# Designing a nanobody against a ketosteroid isomerase-like protein

The target is a ketosteroid isomerase-like protein from Actinomycetes.

Target sequence: MSATPATSATSFTVPFDPERPDLTADTDIQNEIFIQVFNSGDGELFNRLYLDDSISNFSGEPLTGAARLAFFKEFLASKPTLEARVTHSYVAGDVALIGVEYAIDSTGPDGEPVRLEGVCTDVLRKTEDGRWLMAIDRPVAATGLVADQ

Starting nanobody, numbered sequentially along its chain: QVQLVESGGGVVQTGDSLMLSCTVSGHTFSSYVMGWFRQTPRKQREFVAAISGSGAITIYGNSVKGRFTVSRDNAKNMVYLRMNSLKPEDTAVYFCAVLGFFALFGREASPYSYWGQGTQVTVSS

Nothing here has been measured in the laboratory: all structures and effects on binding are a model's predictions.

## Round 1

The starting design is the first template. Its CDR3 receives Leu99 to Lys, Phe102 to Met and Phe105 to Met. Leu99 only grazes target Pro109. Phe102 lies against target Phe75, Ile104 and Val114 through Leu116, and Phe105 against target Phe58, Phe71, Phe75 and Leu116.

Predicted binding is reduced, and the template stays. The variant cannot be placed reliably, so its contacts are unknown. Flexible methionines may cover this hydrophobic surface less well than rings, though the lysine could also be responsible.

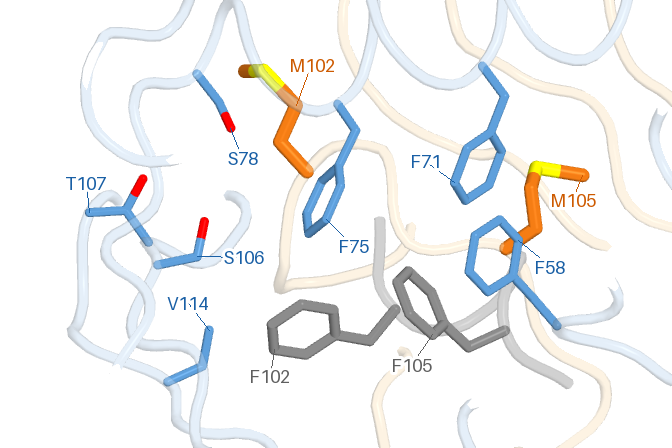
Phe102 to Met and Phe105 to Met, overlaid on the template's pose, with old side chains gray, new ones orange and target residues, including Phe58, Phe71 and Phe75, blue. Dashes in these pictures mark polar contacts in a single prediction; the text goes by what most predictions agree on, which may be fewer bonds.

## Round 2

The mutations are Gly53 to Asn, Leu104 to Ile and Phe105 to Leu. Gly53, in CDR2, brushes target Glu74. Leu104 rests on target Phe71, part of the aromatic patch that binder Phe105 also covers.

The variant comes out far behind in the prediction and is dropped. No trustworthy pose emerges. Losing the ring at 105 is again a possible cost, as is crowding where glycine sat.

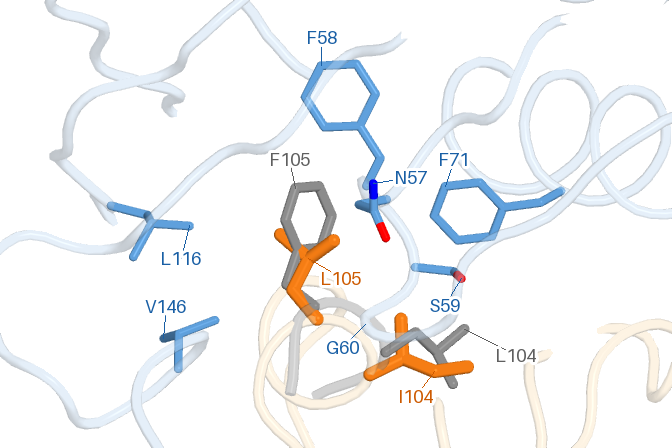
Phe105 to Leu and Leu104 to Ile near target Phe58, Phe71 and Leu116.

## Round 3

This round combines Ile57 to Phe in CDR2 with Phe101 to Leu and Tyr112 to Trp in CDR3. Ile57 touches target Phe71; Phe101 touches target Phe71, Glu74 and Phe75; Tyr112 touches target Glu112 and Val114.

The combination underperforms badly in silico, leaving the template in place. Its binding geometry is uncertain. All three positions remain largely hydrophobic, which suggests that size and shape matter too.

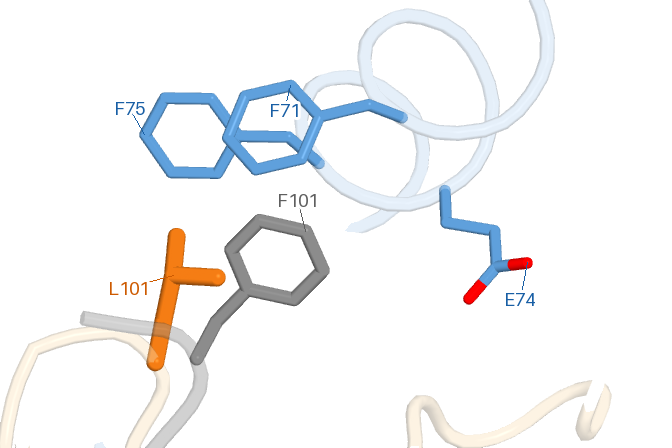
Phe101 to Leu, overlaid on the template's pose, beside target Phe71, Glu74 and Phe75.

## Round 4

Tyr32 to Asp in CDR1 joins Gly100 to Asp and Phe101 to Leu in CDR3. Tyr32 and Gly100 lightly touch target Pro109, while Phe101 leans on the target helix bearing Phe71, Glu74 and Phe75.

Predicted binding is greatly reduced, and the mutations are discarded. The model finds no dependable pose. Two new carboxylates may be unwelcome against an already acidic target, but their effect cannot be separated from the loss of the Phe101 ring.

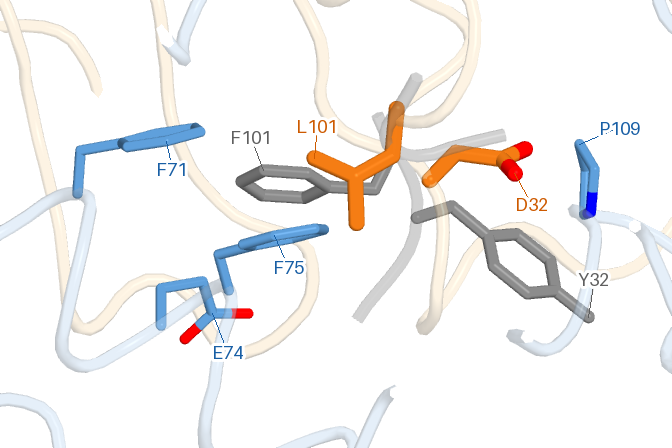
Phe101 to Leu and Tyr32 to Asp with target Phe71, Glu74, Phe75 and Pro109.

## Round 5

Next come Ser54 to Arg, Ala56 to Glu and Phe105 to Ile. In CDR2, Ser54 hydrogen-bonds to target Glu74, and Ala56 skims target Ala70 and Glu74. Binder Phe105 occupies the aromatic patch.

The template far outperforms this variant in silico and is retained. Without a credible pose, explanations are tentative: arginine may not fit where a small hydroxyl did, Glu56 may repel target Glu74, and isoleucine offers less surface than phenylalanine.

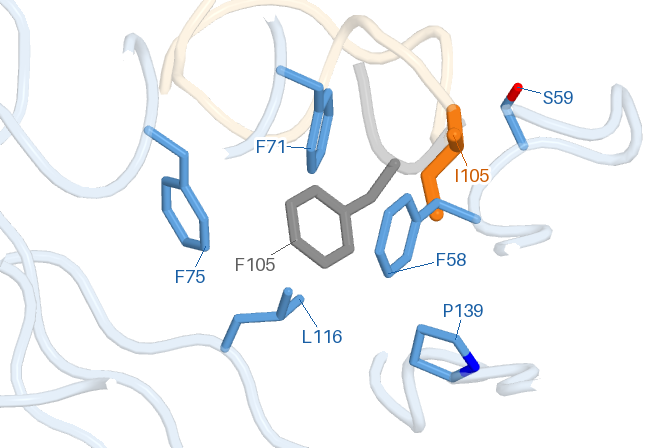
Phe105 to Ile, overlaid on the template's pose, among target Phe58, Phe71, Phe75 and Leu116.

## Round 6

The binder takes Ser54 to Thr, Tyr112 to Phe and Tyr114 to Phe. Ser54 bonds to target Glu74, and Tyr112 contacts target Glu112 and Val114. Tyr114, in CDR3, lies on target Pro109 and Asp110 and hydrogen-bonds to the latter.

Predicted binding is sharply reduced, so none is kept. The complex is too uncertain to read. Even conservative mutations alter polar contacts: Phe114 lacks a hydroxyl to offer target Asp110, and threonine's methyl might disturb the bond to target Glu74.

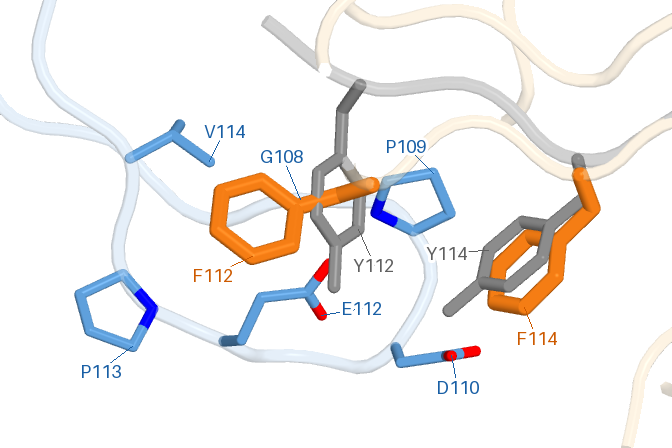
Tyr112 to Phe and Tyr114 to Phe, overlaid on the template's pose, near target Pro109, Asp110, Glu112 and Val114.

## Round 7

CDR3 receives Phe102 to Arg, Gly106 to Met and Pro111 to Met. Phe102 sits against target Phe75, Ile104 and Val114 through Leu116. Gly106 scarcely reaches target Phe58 and Ser59, and Pro111 has no lasting contact.

The variant comes out far ahead in the prediction and becomes the template. The nanobody shifts its pose. Arg102 rests on target Ser78, and Met111 on target Leu116. Met106 contacts target Ser59 and Phe71 and forms a backbone-to-backbone hydrogen bond with that serine.

In CDR1, His27 reaches target Pro109 and Tyr32 bonds to the backbone of target Gly108. Binder Lys65 loses its salt bridge to target Glu61, and binder Phe101 leaves target Phe71 and Glu74. The methionines plausibly add packing where there was little, but no single mutation can take the credit.

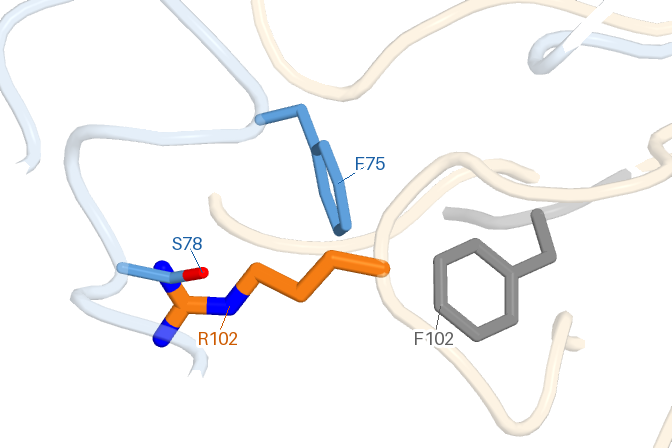
Phe102 to Arg beside target Phe75 and Ser78, with the previous binder overlaid on the new pose.

## Round 8

The only mutation is Leu104 to Ile. In the shifted pose, this binder leucine nestles among target Phe58, Phe75 and Leu116.

Predicted binding is essentially unchanged, and the template keeps leucine. Isoleucine holds the same partners and adds target Phe71, while binder His27 and Ala103 lose touch with target Pro109 and Phe71, respectively. The site seems to accept either aliphatic shape.

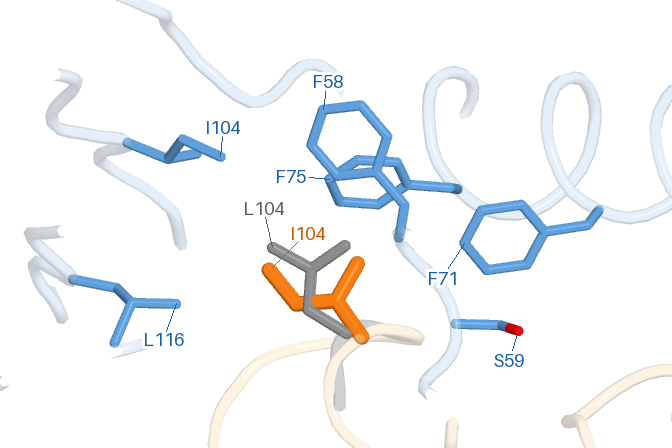
Binder Leu104 to Ile among target Phe58, Phe71, Phe75 and Leu116.

## Round 9

His27 to Ile is tried with Gly53 to Arg and Ile59 to Lys. His27 contacts target Pro109. In CDR2, the Gly53 backbone now hydrogen-bonds to target Glu74, and Ile59 lies against target Glu61.

This variant strongly underperforms in silico and is set aside. It has no convincing pose. Positive charges near glutamates look attractive, but a bulky arginine may prevent the close backbone approach that glycine allows.

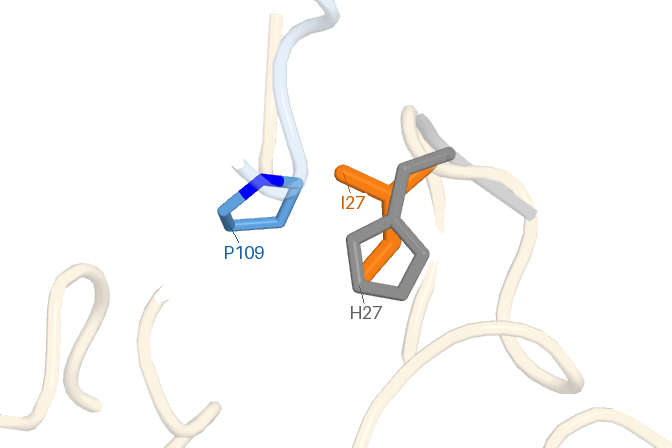
His27 to Ile, overlaid on the template's pose, next to target Pro109.

## Round 10

The mutations are Ser52 to Tyr, Leu99 to Phe and Gly100 to Asp. Ser52, in CDR2, hydrogen-bonds to target Glu74. Leu99 grazes target Pro109, and Gly100 grazes target Thr107 through Pro109 and Val114.

Predicted binding is much reduced, and the template stands. Tyr52 presses against target Phe71 and Glu74 without the hydrogen bond, while Phe99 and Asp100 remain marginal contacts. Binder Met106 and Arg107 lose their packing against target Phe71 and Gly60, respectively. The missing serine bond is a likely cost, and a poorly partnered charge at 100 may be another.

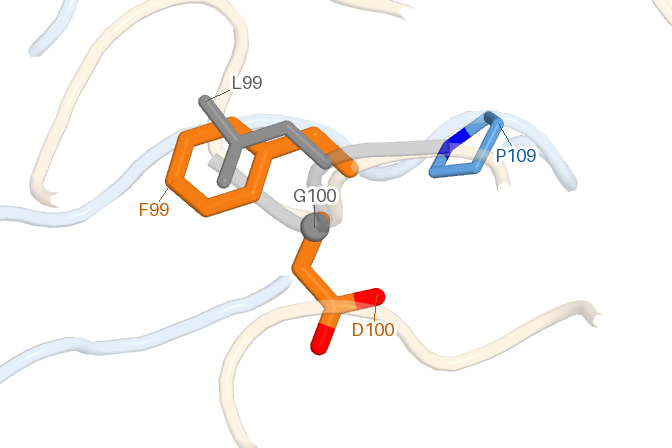
Gly100 to Asp and Leu99 to Phe near target Pro109.

## Round 11

This round makes Tyr32 to Val, Ser52 to Asp and Leu104 to Tyr. Tyr32 lies on target Gly108 and Pro109 and bonds to the target backbone at Thr107 and Gly108. Ser52 bonds to target Glu74, and Leu104 meets target Phe58, Phe75 and Leu116.

The prediction puts the variant far behind, so it is not carried forward. Its placement is unresolved. Asp52 could repel target Glu74, valine may fall short of the target loop, and tyrosine may overfill the leucine's site.

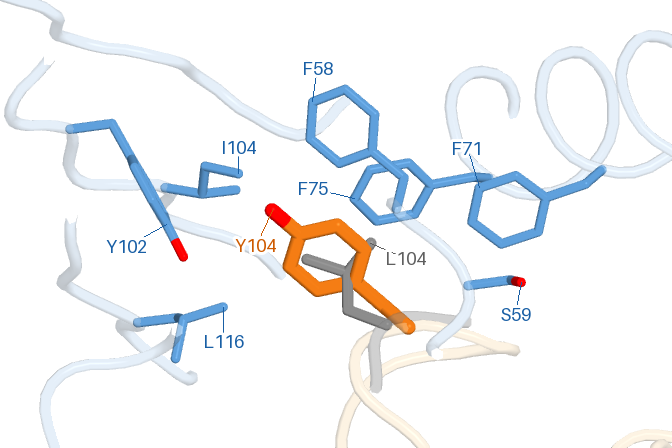
Binder Leu104 to Tyr among target Phe58, Phe71, Phe75 and Leu116.

## Round 12

Arg107 to Thr is made alone in CDR3. The arginine contacts target Gly60, hydrogen-bonds to its backbone and forms a salt bridge with target Glu61.

Predicted binding is improved, and this becomes the template. Binder Thr107 keeps the backbone bond but gives up the packing and salt bridge, while binder Ile57 gains contact with target Ala70. Perhaps the salt bridge was worth little once the cost of ordering a long side chain was paid.

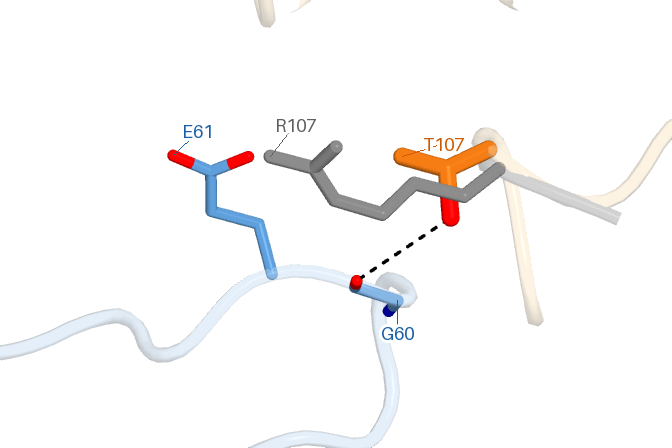
Binder Arg107 to Thr beside target Gly60 and Glu61.

## Round 13

Ala103 to Thr is another single CDR3 mutation. The alanine's methyl sits against target Phe71 and Phe75.

The variant underperforms in silico, and the template is retained. Thr103 touches the same rings. Binder Leu104 gains target Phe71, and binder Ile57 loses target Ala67. A larger, partly polar residue may fit less comfortably in this template, though the contacts give no clear explanation.

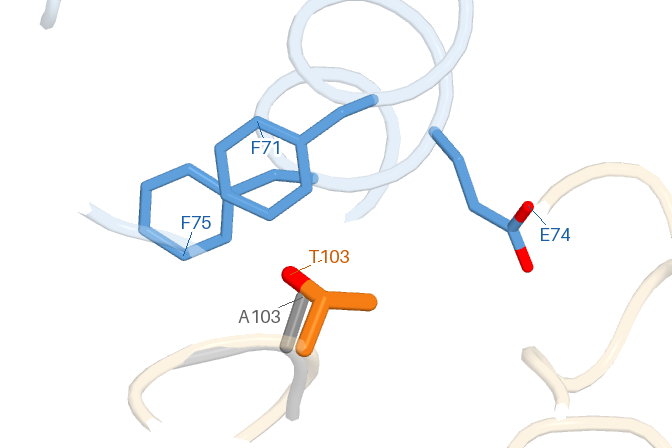
Ala103 to Thr against target Phe71, Glu74 and Phe75.

## Round 14

Tyr32 to Phe and Gly100 to Ala accompany Ala103 to Thr. Tyr32 bonds to the backbone of target Thr107 and Gly108 and rests on target Gly108 and Pro109. Gly100 skims target Gly108, Pro109, Val114 and Leu145, and Ala103 meets target Phe71 and Phe75.

The set comes out behind in the prediction and is not adopted. Phe32 keeps the packing without the hydrogen bonds, Ala100 makes only faint contact, and Thr103 retains just target Phe71. Binder Leu104 and Ile57 change partners as in round 13. Since Thr103 alone was unfavorable, the other mutations' share is unclear.

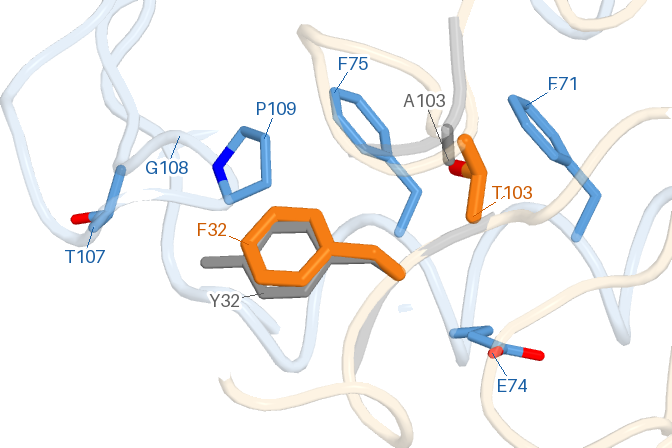
Tyr32 to Phe and Ala103 to Thr with target Phe71, Phe75, Gly108 and Pro109.

## Round 15

Tyr32 to Phe and Val33 to Ala accompany Ala103 to Thr. Tyr32 engages the target from Thr107 to Pro109, and Ala103 meets target Phe71 and Phe75. Val33, in CDR1, has no persistent target contact.

The variant outperforms the template in silico and replaces it. Phe32 lies along target Thr107 through Pro109, Thr103 contacts target Phe71 and Glu74, and Ala33 still has no steady partner. Binder Val2 reaches target Pro109, Ile57 trades target Ala70 for Leu63, and Arg102 bonds to target Ser106. Binder Met106 loses target Phe71.

This design differs from round 14's only in having Ala33 and keeping Gly100. A smaller residue at 33 may let the loops settle around Thr103, but that mutation was never tested alone.

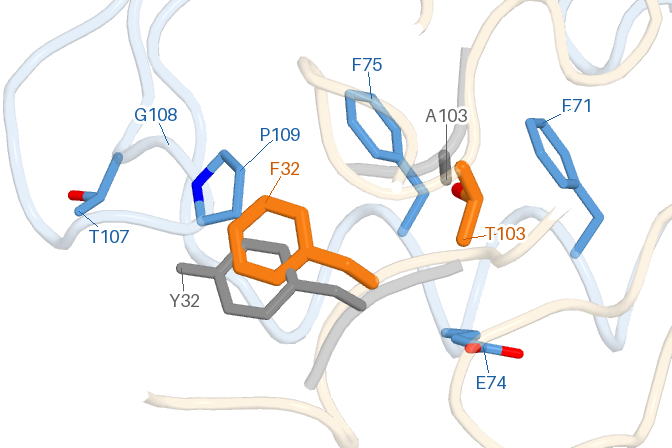
Ala103 to Thr and Tyr32 to Phe with target Phe71, Glu74, Thr107 and Pro109.

## The resulting design

The round 15 design is the best overall, far ahead of the start in the prediction, with a confidently modelled interface. It carries Tyr32 to Phe, Val33 to Ala, Phe102 to Arg, Ala103 to Thr, Gly106 to Met, Arg107 to Thr and Pro111 to Met.

Final sequence: QVQLVESGGGVVQTGDSLMLSCTVSGHTFSSFAMGWFRQTPRKQREFVAAISGSGAITIYGNSVKGRFTVSRDNAKNMVYLRMNSLKPEDTAVYFCAVLGFRTLFMTEASMYSYWGQGTQVTVSS

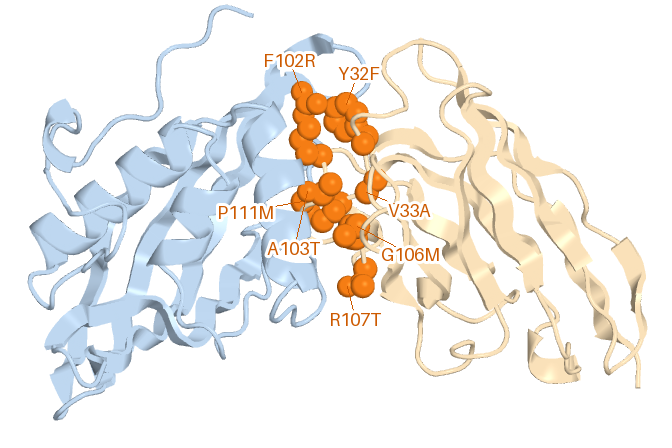
The whole final complex, with the target pale blue, the binder pale orange and side chains that differ from the start as orange spheres.

## What this target wants from a binder

The predictions favor a hydrophobic CDR3 over target Phe58, Phe71, Phe75 and Leu116: phenylalanine at binder 101 and 105, leucine or isoleucine at 104, and methionine at 111. The backbone of binder Phe105 and Met106 bonds to the target loop at Phe58 and Ser59. Binder Arg102, introduced with both methionines, reaches target Ser106 and Thr107. At binder 107, threonine is preferred to arginine.

They also favor small residues at binder Ser52, Gly53 and Ser54, all hydrogen-bonding to target Glu74, with binder Ile57 and Ile59 packing nearby. Target Pro109 is best surrounded by binder Val2, Phe32, Val98 and Tyr114, the last also bonding to target Asp110.

The predictions argue against bulk or charge at binder 52 to 54, aspartate at 100, and removing the rings at 101 and 105 or the hydroxyl at 114, although each warning rests on combined mutations. Threonine at 103 depends on its setting: it is disfavored alone and favored only alongside Phe32, Ala33 and Gly100.